# Side-chain replacements in a nanobody against a GOLD domain-containing protein

The target was a GOLD domain-containing protein from Gammaproteobacteria: MKTIKKVLPLVAGLVVFIPLSHAHYPILNCTVGNNEKAPHQVRCEASFSNRAKAPNVIMEVYSEDDEVISEGHTDNDSIYTFDRPEGVYFIIMDAGPGHVLEISDEEVVEI

The starting nanobody, numbered sequentially rather than by an antibody scheme, was: EVQLVESGGGLVQPGGSLTLSCAASGSTSSIYTMAWYRQAPGKKRELVAGITLAGRTQYMDSVKGRFTISRDNAKNSVYLQMNSLRAEDTAVYYCAARGLRDLDTEYWGQGTLVTVSS

Structure prediction before any mutation:
């Protein structure tokens, strides 16, 4: 008699944990002072965790009072620029459902 | 807690129009995104249109030029004007929202049925 080997559903269930959706979450790198001719401009480069470019994604900058400071989209090089606000601000990169990132002004790197 | 109530669904002939409405209540801060999703039987739920607090809009390709999303920030309400309706637009339509200070939480309505049929 041959013994039939059982395939445990739990082993198949462990494979289900592979995708964190981690391959597609947004990344935003913002600097100020990176251009001596425009030292007051914040420059943000958008991408995804899978190294995909992020052209034409929504970019919005808000004050601590929820007022819109800047709005637009990243360009064909995945870049968005805006004039550095006075006071506290935060930046939203919005590439659609499950792909929304907020960073604070404290995460903007001064050069 | 944000509560979302949809209305305006119904039966309409191909080529017809409908306006969906969704009102948000219970929010203590600004609502960042208001959006419409739809789900047909046996299909995955898909984003139809979204609008940000700043007024930036997104549309799925198959509805561009036919559907228009708008919002009234004073009423915390979002609208979907659906024109030139097709049988493929038949689905349950869901309103969704995210708060500006709570982007990790998405609130959902119960849905409203749109049927496009002769």

All structures and outcomes described here were computed by a model, and none was measured.

Mutant 1. Arg56His and Leu100Arg altered two loops of the starting binder, the first reference. In CDR2, Arg56 had touched target Ile58, Glu60 and Gly72 and hydrogen-bonded to His73; in CDR3, Leu100 had rested against target Tyr62, Asp66 and Phe90. The complex was predicted to form far less readily. No reliable structure emerged, though a charge may have been unwelcome in leucine's largely aromatic surroundings.

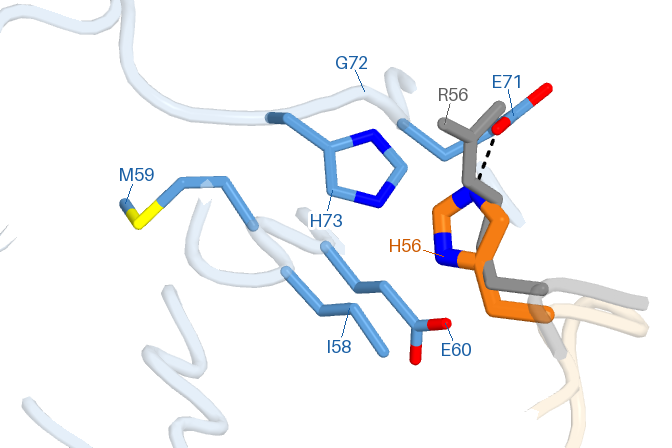
Arg56His beside target Ile58, Glu60 and His73, with the old side chain gray, the new one orange and target residues blue. Dashes in these pictures mark polar contacts in a single prediction; a bond that most other predictions lack is treated as absent in the text.

Mutant 2. Ala54Trp enlarged a CDR2 residue lying against target Glu60, Val68 and Glu71. Arg101Asn shortened a CDR3 residue that had formed a salt bridge with target Asp66, touched Phe90 and hydrogen-bonded to the Glu64 backbone. Predicted affinity fell steeply from the reference. The binder could not be placed confidently; crowding and the loss of a charge pair were both plausible causes.

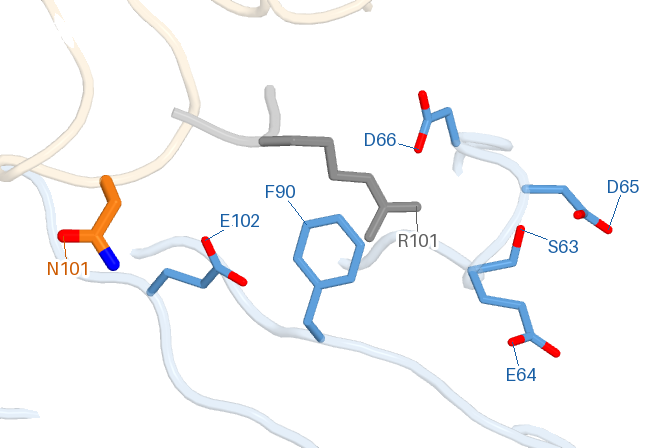
Arg101Asn, laid onto the earlier design's pose, near target Glu64, Asp66 and Phe90.

Mutant 3. Gly99Leu and Leu100Phe changed CDR3 neighbors: the glycine had no lasting target contact, while the leucine had met target Tyr62, Asp66 and Phe90. The pair produced looser predicted binding than the reference. Leu99 found no steady partner, and Phe100 added target Ile92. Elsewhere, some contacts formed, but hydrogen bonds to target His73 and Glu64 disappeared. Neither replacement could be blamed alone.

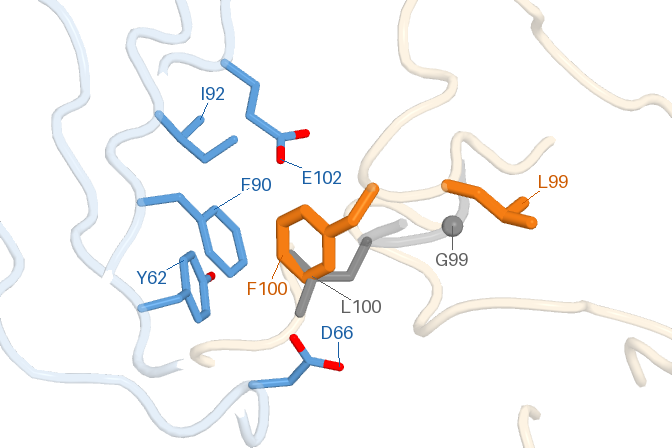
Gly99Leu and Leu100Phe with target Tyr62, Asp66, Phe90 and Ile92.

Mutant 4. Tyr32Thr removed a CDR1 ring that had lain against target Ile92 and Asp94, hydrogen-bonding to the latter. Gln58Tyr changed a CDR2 residue that had only grazed target Gly96. The complex was expected to form much less readily, and its geometry was uncertain. Threonine was probably too short to do tyrosine's job, although the new bulk at binder position 58 could also have interfered.

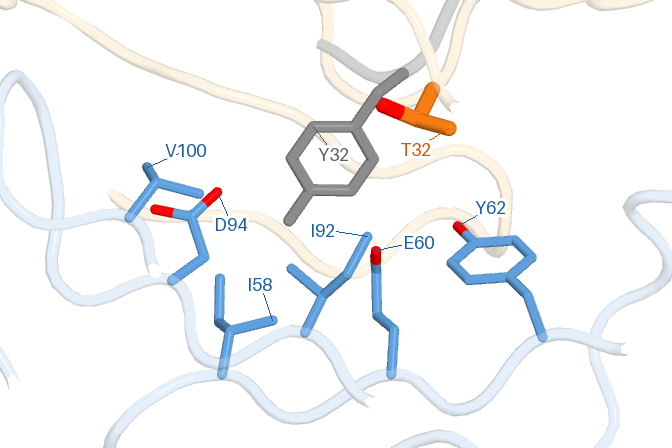
Tyr32Thr with target Tyr62, Ile92 and Asp94.

Mutant 5. Leu53Arg and Arg56Ser moved a positive charge along CDR2. Leu53 had touched only target Tyr62, while Arg56 had reached target Ile58, Glu60, Gly72 and His73. Predicted affinity increased, and this mutant became the reference. Arg53 kept the Tyr62 contact and hydrogen-bonded to the target's Asp66 backbone; Ser56 stayed against Ile58 and hydrogen-bonded to Glu60. Either new bond could have contributed.

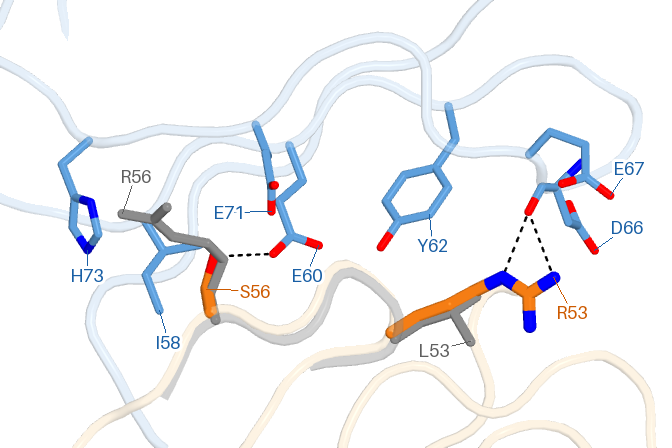
Leu53Arg and Arg56Ser with target Ile58, Glu60, Tyr62 and Asp66.

Mutant 6. Arg53Lys exchanged the binder residue contacting target Tyr62 and the Asp66 backbone, and Gly99Asn changed one with no steady partner. Together they produced tighter predicted binding and were carried forward. Lys53 reproduced arginine's contacts, and Asn99 made none that lasted. Binder Tyr32 gained target Tyr62, and the binder's Arg101 formed a backbone hydrogen bond to target Glu102, suggesting an indirect benefit through loop shape.

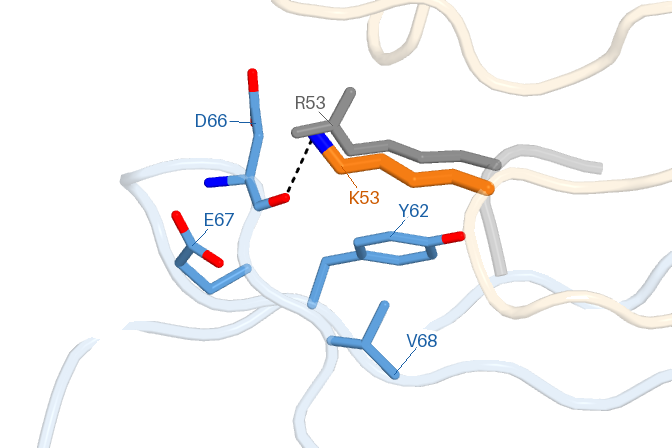
Arg53Lys with target Tyr62 and Asp66.

Mutant 7. Ala54Trp was tested alone, at the binder position adjoining target Glu60, Val68 and Glu71. The complex was predicted to form far less readily than with the reference. No dependable arrangement was found, probably because a space suited to a methyl group could not hold an indole ring.

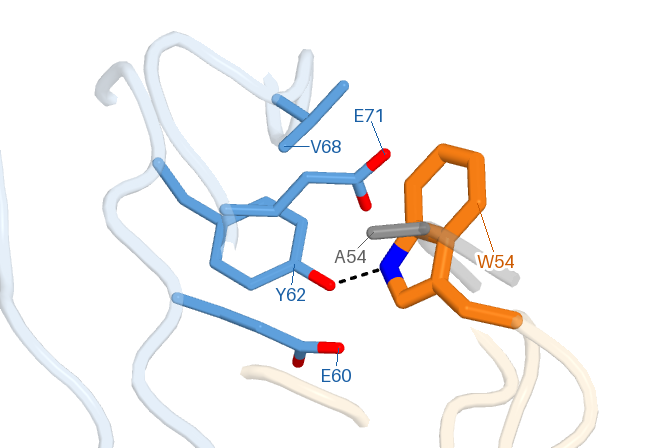
Ala54Trp with target Glu60, Val68 and Glu71.

Mutant 8. Arg101Leu and Asp102Glu both lay in CDR3. Arg101 had paired with target Asp66, touched Phe90 and made the backbone bond to Glu102, whereas binder Asp102 had no stable contact. Computed affinity dropped sharply. Leu101 retained Phe90 and the backbone bond, and the new glutamate only brushed the target's Glu102. Losing the salt bridge was a likely cost, perhaps compounded by repulsion between the glutamates.

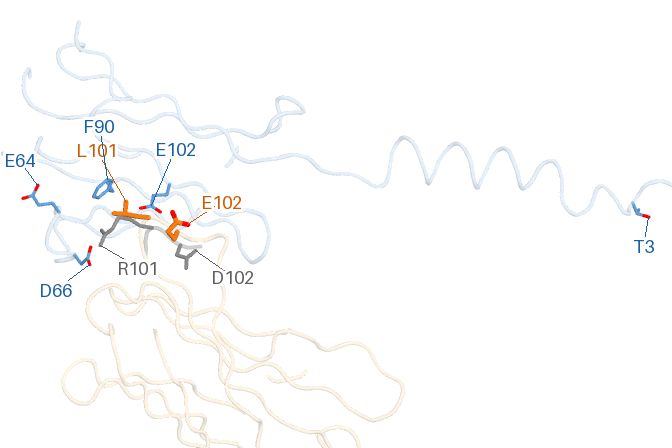
Arg101Leu and Asp102Glu with target Asp66, Phe90 and Glu102.

Mutant 9. Arg101Asn removed the binder's charged partner for target Asp66, while Asp104Leu changed a CDR3 residue with no persistent contact. They produced much looser predicted binding than the reference. Asn101 held nothing steadily, Leu104 reached target Lys6, and binder Leu103 lost target Val100. The short, neutral amide apparently could not anchor the loop, although its effect was not isolated.

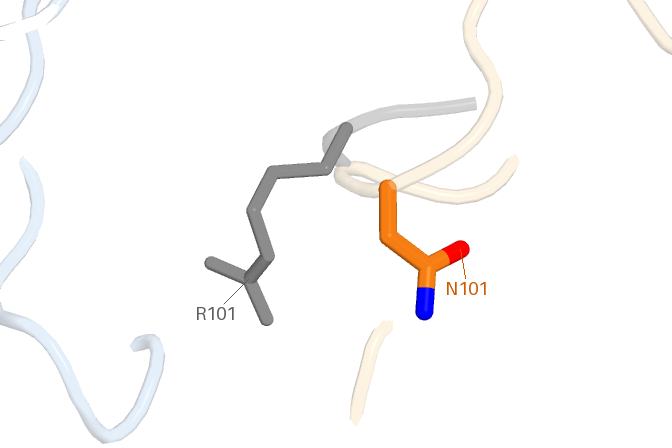
Arg101Asn, with the old binder laid onto the new pose and no target residue near enough to draw.

Mutant 10. Thr52Ile changed a CDR2 residue hydrogen-bonded to target Glu60, and Leu103Trp enlarged a CDR3 residue resting on target Val100. The modelled complex formed far less readily, with no trustworthy placement of the binder. Isoleucine's lack of a hydroxyl, tryptophan's size or both may have been responsible.

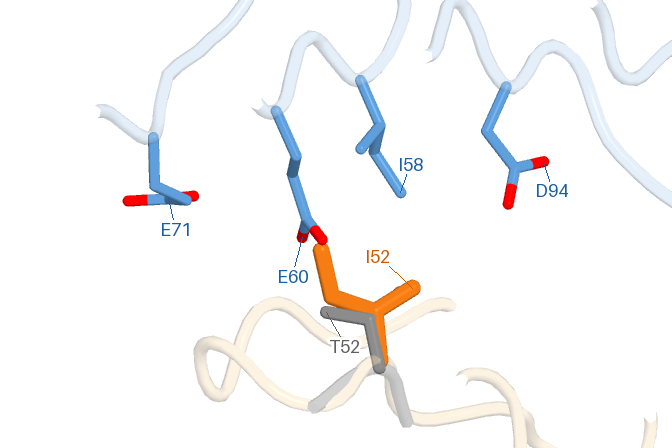
Thr52Ile, laid onto the earlier design's pose, near target Ile58 and Glu60.

Mutant 11. Lys53Arg restored arginine where the binder's lysine had engaged target Tyr62 and the Asp66 backbone. Predicted affinity was roughly maintained, and the reference kept lysine. Arginine preserved both interactions and also leaned on Asp66. The two long, basic side chains seemed interchangeable, which pointed to Gly99Asn as the likelier source of the gain in mutant 6.

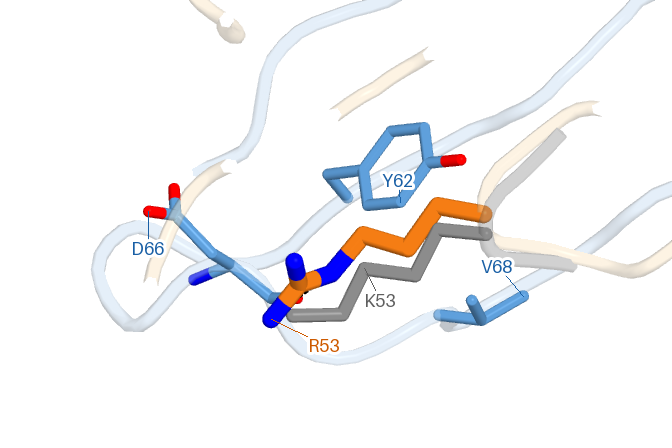
Lys53Arg with target Tyr62, Asp66 and Val68.

Mutant 12. Leu100Phe alone changed the binder residue lying against target Tyr62, Asp66 and Phe90. It produced tighter predicted binding and entered the reference. Phe100 kept those partners and reached target Ile92, probably because its ring covered the hydrophobic patch more fully. Binder Ala54 gained a backbone hydrogen bond to target Tyr62, and binder Gln58 bonded to target Asp94. This cast suspicion on Gly99Leu in mutant 3, although the surrounding sequence had since changed.

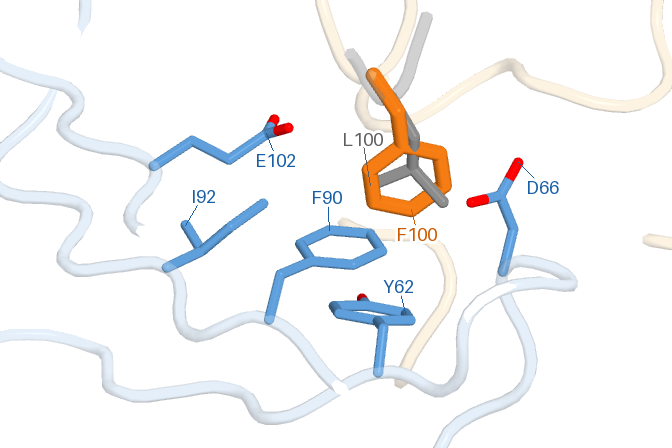
Leu100Phe with target Tyr62, Asp66, Phe90 and Ile92.

Mutant 13. Gln58His changed the binder residue now touching target Ile58 and bonded to Asp94, and Phe100Met removed the ring spanning target Tyr62, Asp66, Phe90 and Ile92. The complex was predicted to form less readily. His58 had no lasting contact, and Met100 kept all of the ring's partners except Ile92. Either loss could have explained the decline.

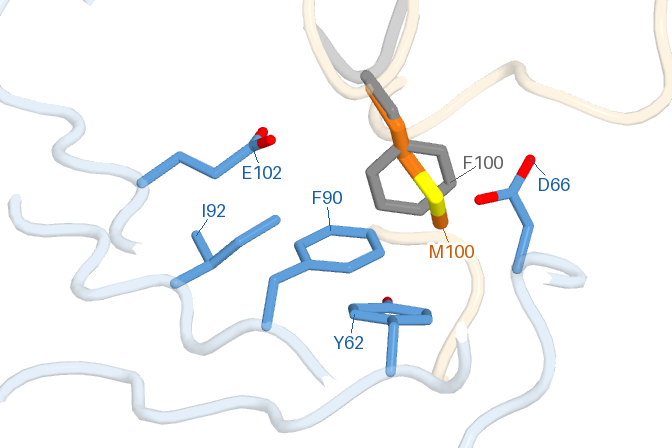
Phe100Met with target Tyr62, Phe90 and Ile92.

Mutant 14. Lys53Leu returned the binder's original residue to the position contacting target Tyr62 and the Asp66 backbone. Predicted affinity decreased relative to the reference. Leucine still touched Tyr62 but could not donate the hydrogen bond, and binder Gln58 lost its bond to target Asp94. The position appeared to need a polar tip as well as a hydrocarbon stem.

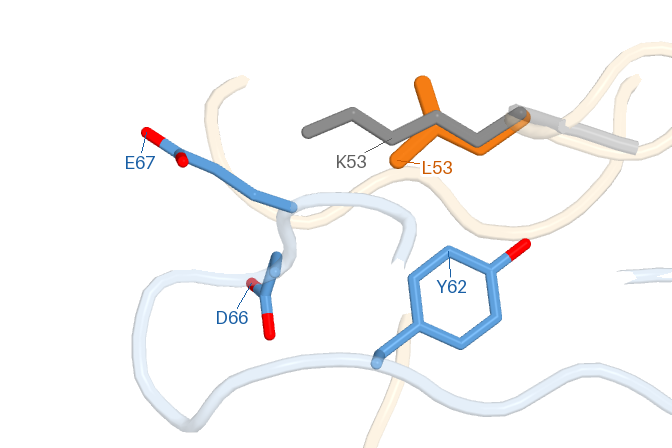
Lys53Leu with target Tyr62, Asp66 and Glu67.

Mutant 15. Thr52Glu altered a binder residue hydrogen-bonded to target Glu60, while Phe100Leu shrank the one covering target Tyr62, Asp66, Phe90 and Ile92. The pair produced far looser predicted binding and no credible structure. Since Leu100 had been compatible with earlier complexes, repulsion between the new glutamate and target Glu60 seemed the larger problem.

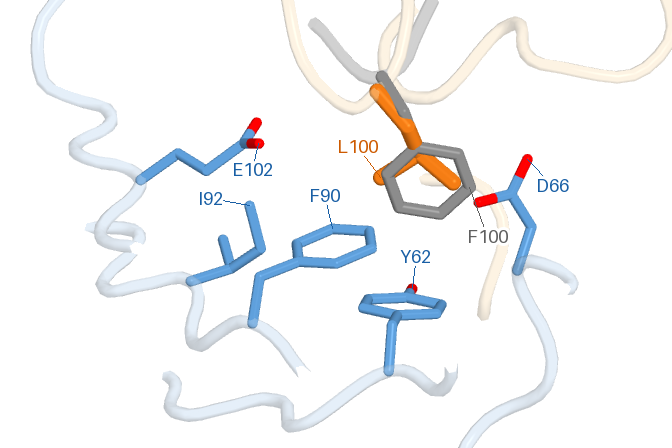
Phe100Leu with target Tyr62, Phe90 and Ile92.

Mutant 16. Gln58Asn shortened the binder amide that had reached target Ile58 and Asp94, and Phe100Leu again took the ring off the patch around target Phe90. The complex was expected to form less readily. Asn58 kept no steady contact, Leu100 missed target Ile92, and binder Ala54 lost its backbone bond to target Tyr62. Insufficient reach at either replaced position was a plausible reason.

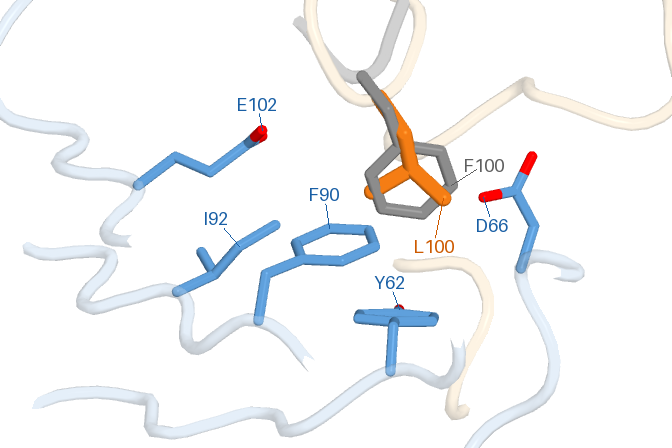
Phe100Leu beside target Tyr62, Asp66, Phe90 and Ile92.

Mutant 17. Gln58Met changed the binder's contact with target Ile58 and Asp94, and Arg101Asn changed its link to target Asp66 and Glu102. Computed affinity decreased from the reference. Met58 settled against target Gly96, Asn101 found no stable partner, and binder Ser30 lost its hydrogen bond to target Asp66. The new nonpolar contact apparently did not repay the missing polar ones.

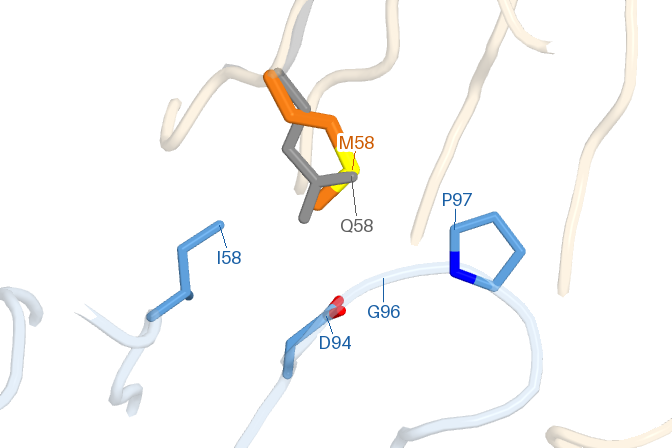
Gln58Met with target Ile58, Asp94 and Gly96.

The best design was mutant 12, which differed from the start by Leu53Lys, Arg56Ser, Gly99Asn and Leu100Phe. It had a confidently modelled interface and was predicted to bind far better than the starting nanobody.

Its sequence was: EVQLVESGGGLVQPGGSLTLSCAASGSTSSIYTMAWYRQAPGKKRELVAGITKAGSTQYMDSVKGRFTISRDNAKNSVYLQMNSLRAEDTAVYYCAARNFRDLDTEYWGQGTLVTVSS

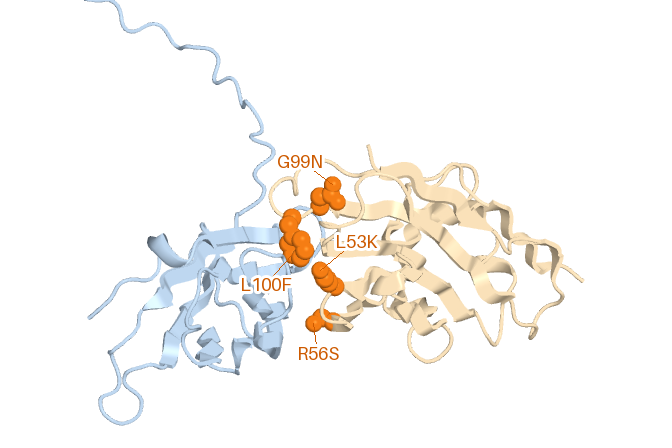
The whole final complex, with the target pale blue, the binder pale orange and the side chains that differ from the start as orange spheres.

The predictions favored a binder that covered the target's hydrophobic patch and offered hydrogen bonds or positive charge to the acidic residues around it. In CDR3, that meant phenylalanine at position 100, spanning target Tyr62, Phe90 and Ile92, and arginine at 101, paired with target Asp66. Asparagine at binder position 99 seemed helpful, though no direct contact explained why. In CDR1, the favored design kept Tyr32 against target Ile92 and Asp94.

In CDR2, the predictions preferred lysine or arginine at 53 to reach the target's Asp66 backbone, and a small residue at 54. They also favored short hydroxyl side chains at binder positions 52 and 56 for target Glu60, and glutamine at 58 for target Asp94.

The clearest things to avoid in the binder, each tested alone, were tryptophan's bulk at 54 and nonpolar leucine at 53. On the less certain evidence of paired replacements, the predictions also disfavored an acidic or nonpolar residue at 52, the loss of a ring at 32 or 100, and giving up Gln58 or Arg101.